Side-chain replacements in an antibody Fv against a CoA-binding protein

Target, a CoA-binding protein from the Terrabacteria group: MLITQNDTALRNLLTSAHVIAVVGHSDRPYRTSYQIAAYLRRVGYKVYPVNPEISSVDGEICYPSLADVPEPIDIVNVFRRSEFLADVVEQAAKVKAKAVWAQLGVESKAAVTAAEVAHLPLIMDACIKVVHRNLIG

Starting antibody Fv: VH: QVQLKQSGPGLVQPSQSLSITCTVSGFSLTSSSVHWVRQSPGKGLEWLGVIWGNGYTRYNTPFTSRLSINKDNSKSQVFFKMNSLQSNDTAIYYCAREGPGGGTALDYWGQGTLVTVSA VL: DILLTQSPVILSVSPGERVSFSCRASQSVNIALHWYQQRTNGSPRLLIKYASTLADGIPSRFSGSGSGTDFTLSINSVESEDIADYYCQQVHGGVYTFGAGTKLELK

The two are predicted to dock like this:
Amino acid sequence: MLITQNDTALRNLLTSAHVIAVVGHSDRPYRTSYQIAAYLRRVGYKVYPVNPEISSVDGEICYPSLADVPEPIDIVNVFRRSEFLADVVEQAAKVKAKAVWAQLGVESKAAVTAAEVAHLPLIMDACIKVVHRNLIG
Amino acid sequence: QVQLKQSGPGLVQPSQSLSITCTVSGFSLTSSSVHWVRQSPGKGLEWLGVIWGNGYTRYNTPFTSRLSINKDNSKSQVFFKMNSLQSNDTAIYYCAREGPGGGTALDYWGQGTLVTVSA
Amino acid sequence: DILLTQSPVILSVSPGERVSFSCRASQSVNIALHWYQQRTNGSPRLLIKYASTLADGIPSRFSGSGSGTDFTLSINSVESEDIADYYCQQVHGGVYTFGAGTKLELK
Repeated sequence: MLITQNDTALRNLLTSAHVIAVVGHSDRPYRTSYQIAAYLRRVGYKVYPVNPEISSVDGEICYPSLADVPEPIDIVNVFRRSEFLADVVEQAAKVKAKAVWAQLGVESKAAVTAAEVAHLPLIMDACIKVVHRNLIG
Repeated sequence: QVQLKQSGPGLVQPSQSLSITCTVSGFSLTSSSVHWVRQSPGKGLEWLGVIWGNGYTRYNTPFTSRLSINKDNSKSQVFFKMNSLQSNDTAIYYCAREGPGGGTALDYWGQGTLVTVSA
Repeated sequence: DILLTQSPVILSVSPGERVSFSCRASQSVNIALHWYQQRTNGSPRLLIKYASTLADGIPSRFSGSGSGTDFTLSINSVESEDIADYYCQQVHGGVYTFGAGTKLELK
């Protein structure tokens, strides 16, 4: 279920969330996924990097999949190309995440369908840092 | 350097409350989590709960009705409070920091606070 | 809940011997398994994180291995300062659990 334009739902999600998994997290500090993850850590979220292509970020483990994250995930924040988003939504549903948040330029009709089937809130084509600054502060 | 320093030992009467202050240095409470763990002969090391950088708390299920963890970020202090203590709550109580990033290890521990609940 | 079973309960060794500590998880924790040392009257001290990575300041005689359900901590040449209790720890479903420990003592 798309909630991208619902500021009340977004504010409630961001204030109740504590654990974020960043799918497509880079180990390079100049990449957007790294910078957004660093922001989320600075504002107090526990951020799990998820990327099967890297083993560590700043000397801490990077998890190969959402299933490997050792605690319940509130938000799955996606930095993958749009064609992978529906699969990420399906994997997020399997681990019972509370929402999927796809970053700028990441969107898919197949992901909307997957989210509806799973009854999983979905945000697409929106920067979680920008929304957090605007709504939380 | 990272340090966690706990308030001193305590003798507690049955059904009373326990309060421990953990004062931290070398890291920020706004971006790091602090955990509480106790150790007793009967149950070994037992995780009690955590406070996250954003103030969210999670408590181990047996303690949810009587445990409260709070903090003051500006004073670098974490406050542990547990109500309704009984003799089986006699233990050494620790605060510990969780490593940054995606870490789940407790990389720095306080010196511990021995709490004795009188019979 | 994941149960961590440590064996044996007590290890008795002579200085210079190699020793290994076992930790078994009741279900897979991948590599998210950590090891701690606790000397008498001391706080737990992180030794190994993520099954095999030495924590800062830990001597190279310590090593860890394993994944999934079976994990091993090893000391390749025991020193008298290694006399302590050793614990494994994991996180699953947001709940942190510890094994019951293995005591290392000198013969």

The site spanned a helix (Arg41 to Val43), strands (Val19, Lys46 to Pro49) and loops bearing His18, Gly44, Glu60, Ile61, Tyr63, Pro70 and Glu71. The heavy chain lay against His18, Gly44, Lys46, Tyr63 and Glu71, and the light chain against Glu60, Ile61, Asp68 and Pro70. Numbering runs sequentially along each chain and follows no antibody scheme.

All structures and binding outcomes here were predicted by computer, not measured. Each candidate was compared with its parent, the best design up to that point.

The first candidate combined light-chain V91F and G94W, and relative to the parent it was predicted to bind far worse. In CDR-L3, Val91 had rested against target Pro70, while Gly94 hydrogen-bonded to it backbone to backbone. The candidate could not be placed reliably on the target. Aromatic rings may have crowded this close approach, though neither replacement could be blamed individually.

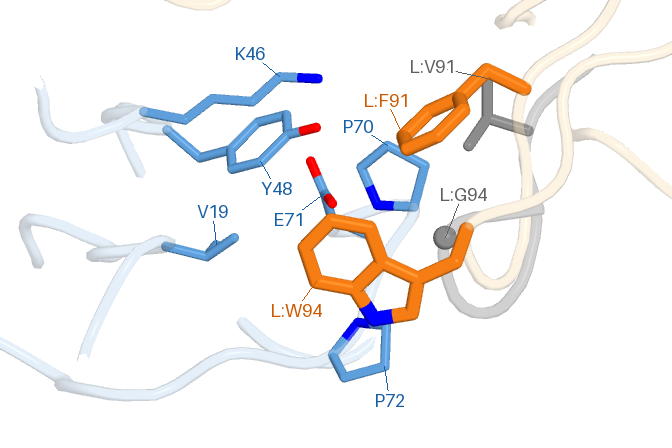
Light-chain V91F and G94W are shown near target Pro70 and Glu71, with old side chains gray, new ones orange and target residues blue. The close-ups each come from a single predicted structure, whose polar contacts are dashed; the text counts only contacts that most of the models share.

For heavy-chain T30V and G53P, the modeled complex suggested essentially unchanged binding. Val30, like the threonine before it, only grazed target Arg41 and Arg42. Pro53 settled against target Gly44, which the glycine had merely brushed, but the added contact brought no evident gain. The parent was kept.

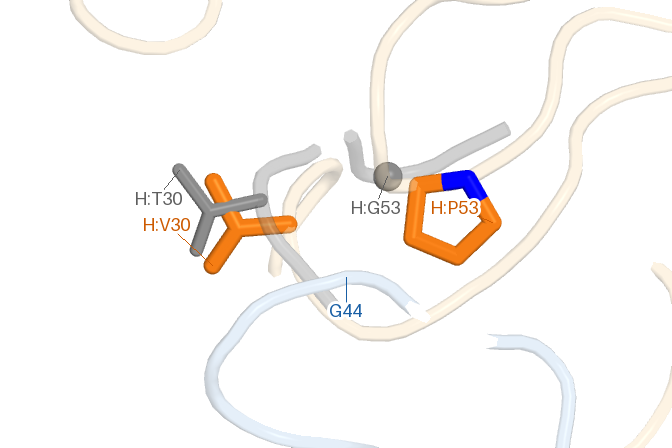
Heavy-chain T30V and G53P are shown with target Gly44.

Following heavy-chain G101T, G103A and T104P, predicted affinity fell steeply. In the parent's CDR-H3, the Gly103 backbone had hydrogen-bonded to target Lys46, while Gly101 and Thr104 made glancing contacts. No dependable complex emerged. Glycine permits backbone angles that other residues resist, and proline restricts them further, so the replacements together may have distorted the loop.

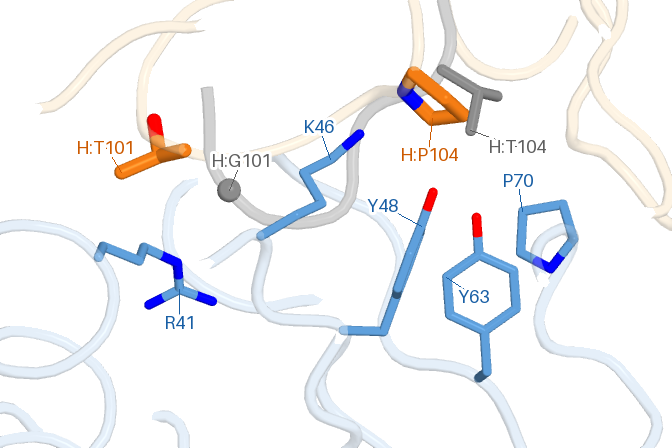
Heavy-chain G101T and T104P are shown near target Arg41, Lys46 and Tyr48.

The candidate with heavy-chain G53S and light-chain H92I had far weaker computed binding than the parent. Gly53 had only skimmed target Gly44, and His92 target Pro70, yet the candidate's position on the target became uncertain. Those faint contacts did not explain the loss, especially as position 53 had accepted proline.

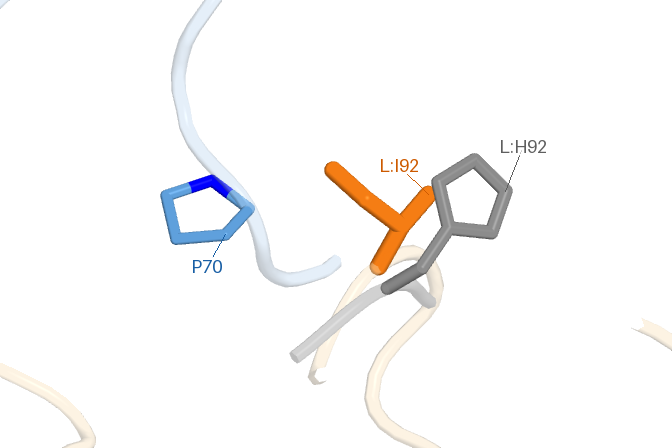
Light-chain H92I is shown beside target Pro70.

Relative to the parent, light-chain Y50F was expected to bind about the same. Removing the tyrosine hydroxyl removed a hydrogen bond to target Glu60, while the ring stayed against target Ile61. That bond therefore seemed dispensable, perhaps because water could serve the glutamate equally well. The replacement was not carried forward.

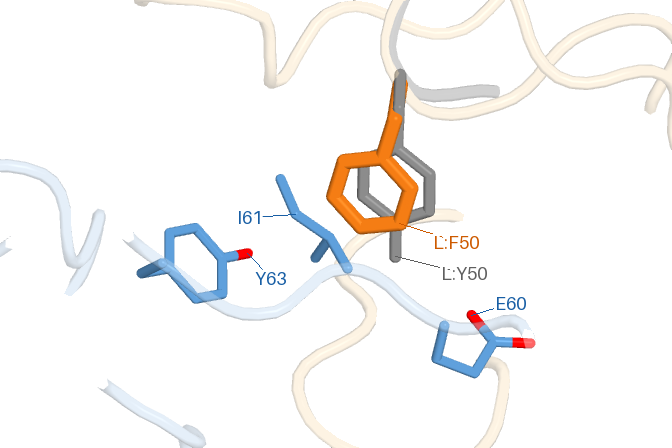
Light-chain Y50F is shown with target Glu60, Ile61 and Tyr63.

With heavy-chain N54E and G103N, modeling suggested greatly loosened binding. Asn54 had lain against target Gly44, with their backbones hydrogen-bonded, and Gly103 had bonded to target Lys46. The candidate had no trustworthy binding arrangement. Either the new charge or the loss of glycine could have been responsible.

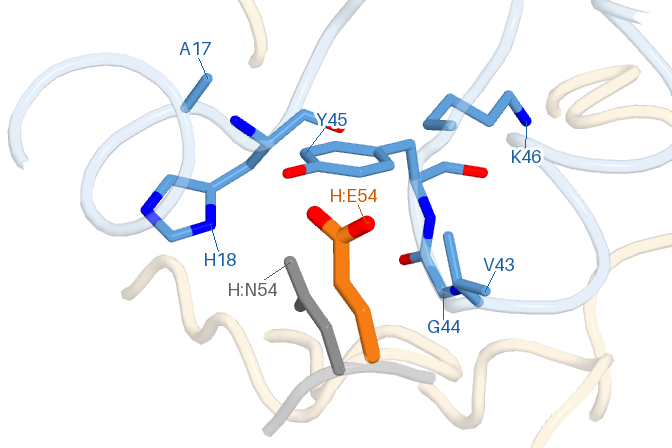
Heavy-chain N54E, laid onto the parent's pose, is shown near target His18, Gly44 and Tyr45.

Following heavy-chain N54T, predicted affinity increased. Thr54 in CDR-H2 kept the backbone bond and packing with target Gly44, and added a hydrogen bond to His18 and packing against Tyr45. Threonine offers both a hydroxyl and a methyl group on a short side chain, which plausibly suited these polar and aromatic neighbors. The gain came even though heavy-chain Trp52 lost its packing on target Lys46 and light-chain Asn30 its bond to target Asp68. This candidate became the parent.

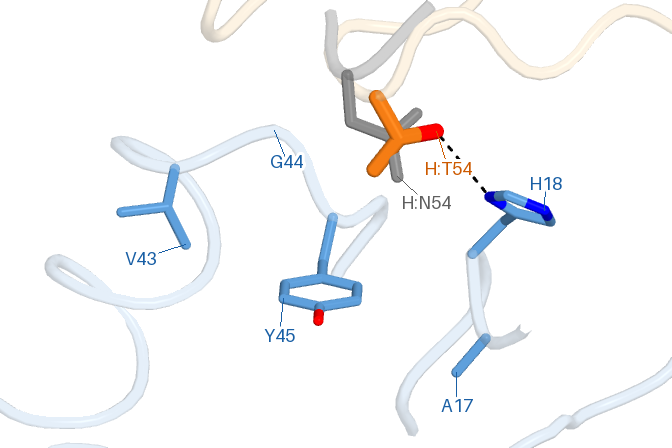
Heavy-chain N54T is shown with target His18, Gly44 and Tyr45.

For heavy-chain S31T, T54V and G103K, computed binding was far weaker than the parent's. Thr31 leaned on target Arg42 as serine had. Val54, shaped like threonine but lacking its hydroxyl, retained packing and lost the hydrogen bonds to target His18 and Gly44. Lys103 exchanged the backbone bond to target Lys46 for a salt bridge with Glu60, and neighboring Gly102 lost its bonds to target Val47 and Tyr63. The salt bridge and other new contacts, including a bond from light-chain Tyr96 to target Lys46, apparently could not compensate.

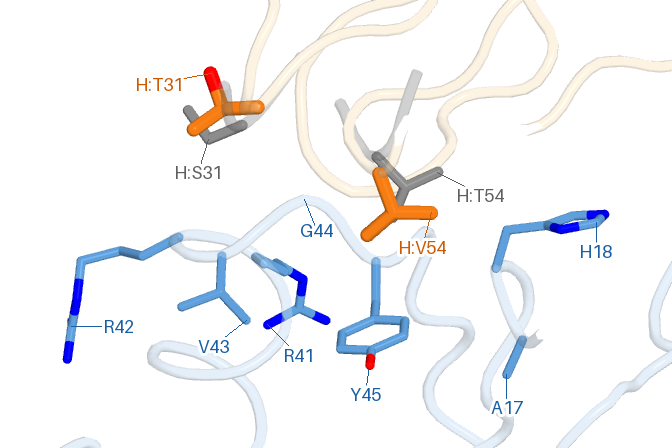
Heavy-chain S31T and T54V are shown near target His18, Arg42, Gly44 and Tyr45.

Relative to the parent, light-chain G94M was expected to bind far worse. Gly94 had formed a backbone bond with target Pro70, and with methionine there no convincing complex was found. This single replacement isolated the position. Together with the earlier tryptophan, it suggested that a large side chain either had no room or disfavored the loop's shape.

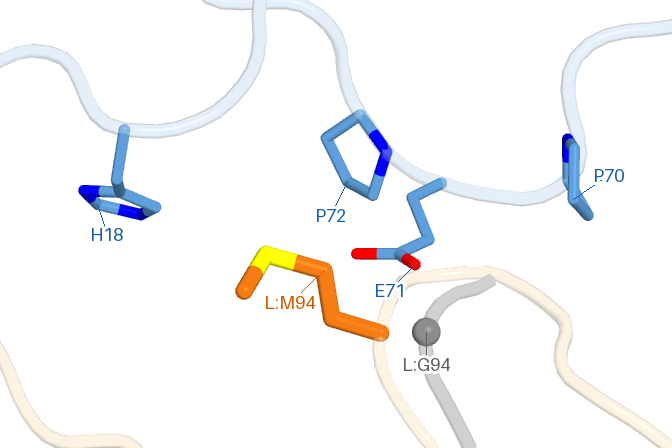
Light-chain G94M is shown near target His18, Pro70, Glu71 and Pro72.

For heavy-chain P100Y and light-chain Y96D, the model suggested much looser binding. Pro100 had just reached target Glu60, and Tyr96 target Lys46. The candidate's placement was unreliable, and such light contacts offered little explanation. Both original residues may have helped shape the antibody's own loops.

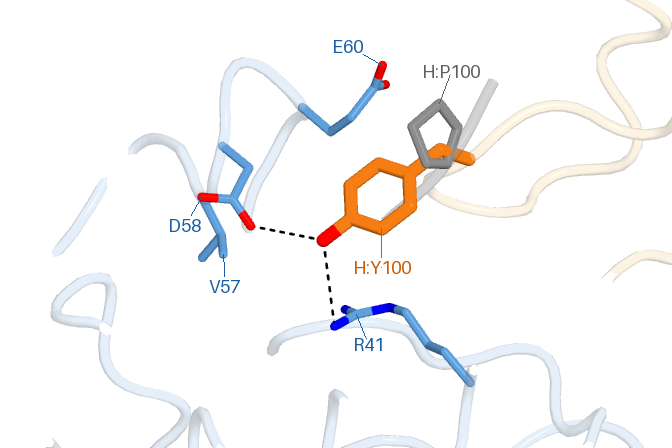
Heavy-chain P100Y is shown near target Arg41, Asp58 and Glu60.

Following heavy-chain G101P and light-chain G93Y, predicted affinity dropped sharply. Gly101 had grazed target Arg41 and Val47, and Gly93 had shared a backbone bond with target Pro70. No well-defined complex resulted. Proline may have constrained CDR-H3, or tyrosine may have crowded CDR-L3, but the pairing left this unresolved.

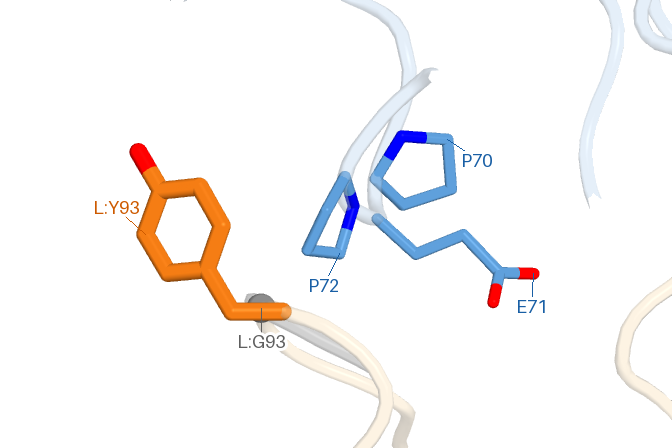
Light-chain G93Y is shown with target Pro70, Glu71 and Pro72.

The candidate with heavy-chain A105Q and light-chain V29I and G93N had stronger computed binding than the parent. Ala105 had made no lasting contact, whereas the longer, polar glutamine hydrogen-bonded to target Glu60. Position 29 remained without steady contact. Asn93 preserved the backbone bond to target Pro70, so glycine was not essential there, perhaps because asparagine also tolerates unusual backbone angles.

Nearby in the heavy chain, Pro100 packed against target Glu60, Glu98 packed against target Lys46 and Gly99 bonded to that lysine, although Gly102 lost its bond to target Val47. Gln105 was a plausible contributor, but no replacement was isolated, and all three passed into the new parent.

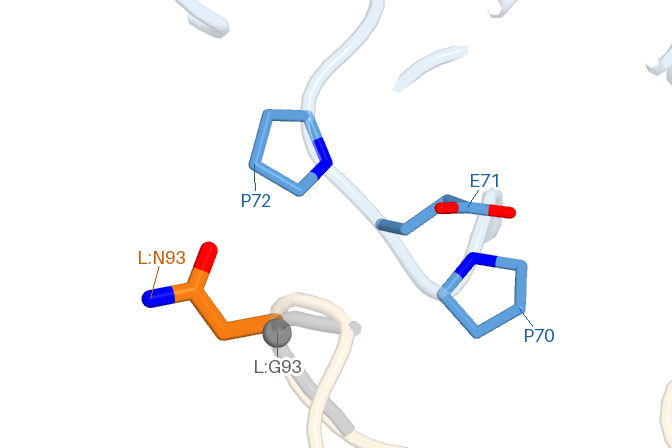
Light-chain G93N is shown with target Pro70, Glu71 and Pro72.

Relative to that parent, the candidate with heavy-chain Y56G and light-chain Y50L was predicted to bind better. Leu50 gave up the hydrogen bond to target Glu60 and packed against both Glu60 and Ile61, consistent with the phenylalanine result that nonpolar contact sufficed. Gly56 kept little of the tyrosine's contact with target His18, but heavy-chain Thr54 now packed on that histidine and heavy-chain Arg58 on target Pro72. Removing the ring may have let CDR-H2 settle closer. The recently gained Glu98 packing and Gly99 bond to target Lys46 disappeared. Both replacements were carried forward, with their separate contributions unknown.

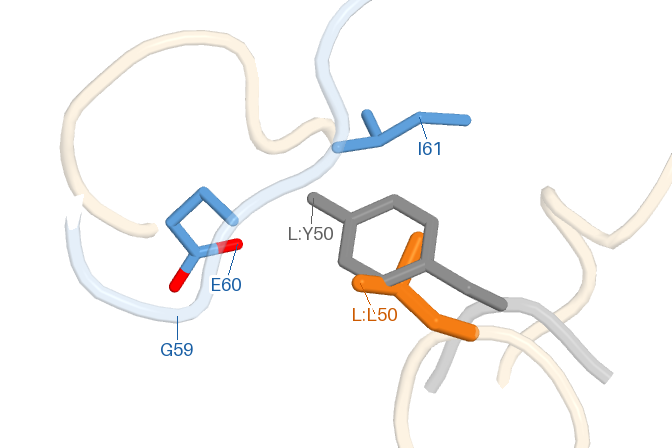
Light-chain Y50L is shown with target Gly59, Glu60 and Ile61.

With heavy-chain G56T and P100N, the modeled complex suggested far looser binding. Thr56, like glycine, scarcely met target His18. Asn100 left target Glu60, hydrogen-bonded to Arg41 and Val47, and packed against Arg41 and Tyr45. Meanwhile heavy-chain Thr54 lost its packing on target His18, and heavy-chain Glu98 came close to the like-charged target Glu71. Losing proline may have rearranged CDR-H3 at a cost the new bonds could not repay, though G56T could also have contributed. The parent was kept.

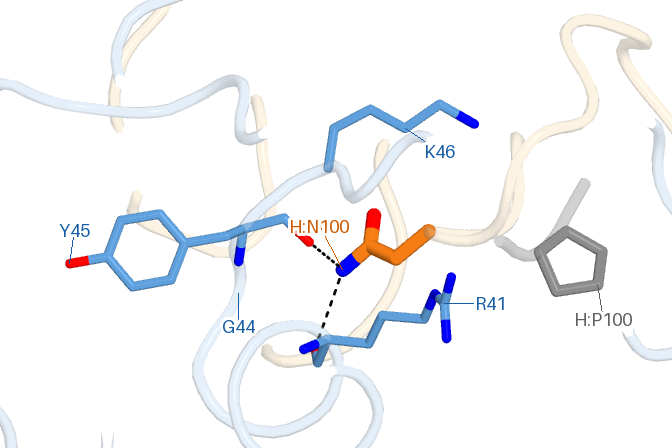
Heavy-chain P100N is shown near target Arg41, Tyr45 and Lys46, with the parent laid onto the new pose.

The best design overall carried heavy-chain N54T, Y56G and A105Q with light-chain V29I, Y50L and G93N. It was predicted to bind far better than the starting Fv, through a confidently modeled interface.

Its sequence was: VH: QVQLKQSGPGLVQPSQSLSITCTVSGFSLTSSSVHWVRQSPGKGLEWLGVIWGTGGTRYNTPFTSRLSINKDNSKSQVFFKMNSLQSNDTAIYYCAREGPGGGTQLDYWGQGTLVTVSA VL: DILLTQSPVILSVSPGERVSFSCRASQSINIALHWYQQRTNGSPRLLIKLASTLADGIPSRFSGSGSGTDFTLSINSVESEDIADYYCQQVHNGVYTFGAGTKLELK

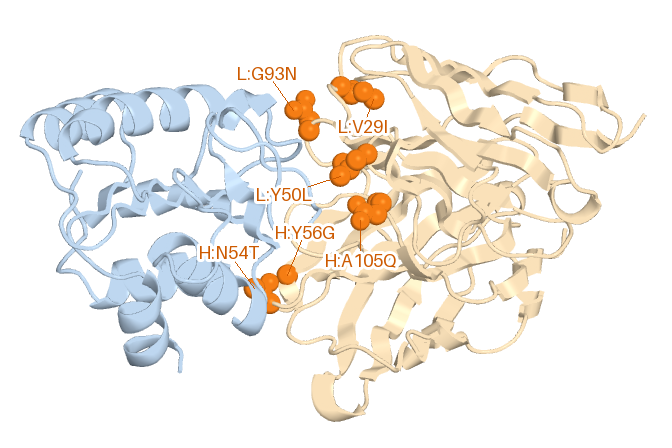
The whole final complex is shown with the target pale blue, the antibody pale orange and side chains that differ from the start as orange spheres.

Against this target, the predictions favored close backbone contact supported by well-placed charges. In the heavy chain, they favored a small hydroxyl-bearing residue at 54 to meet target His18, Gly44 and Tyr45, with Trp52 against His18 and Val19 and little bulk needed at 56. Heavy-chain Glu98 paired with target Lys46 and Arg58 with target Glu71, while the glycines at 101 to 103 offered their backbone to Lys46 and Tyr63. Target Glu60 was served by heavy-chain Pro100 and Gln105 and by light-chain Lys49. In the light chain, nonpolar Ile31 and Leu50 covered target Ile61, and Val91, Asn93 and Gly94 held target Pro70.

The clearest thing to avoid was a large side chain at light-chain 94. The predictions also disfavored every candidate that replaced heavy-chain Pro100, Gly101 or Gly103, although those replacements always came with others. New salt bridges and hydrogen bonds did not improve predicted binding when they came with the loss of several backbone bonds or with like charges drawn together.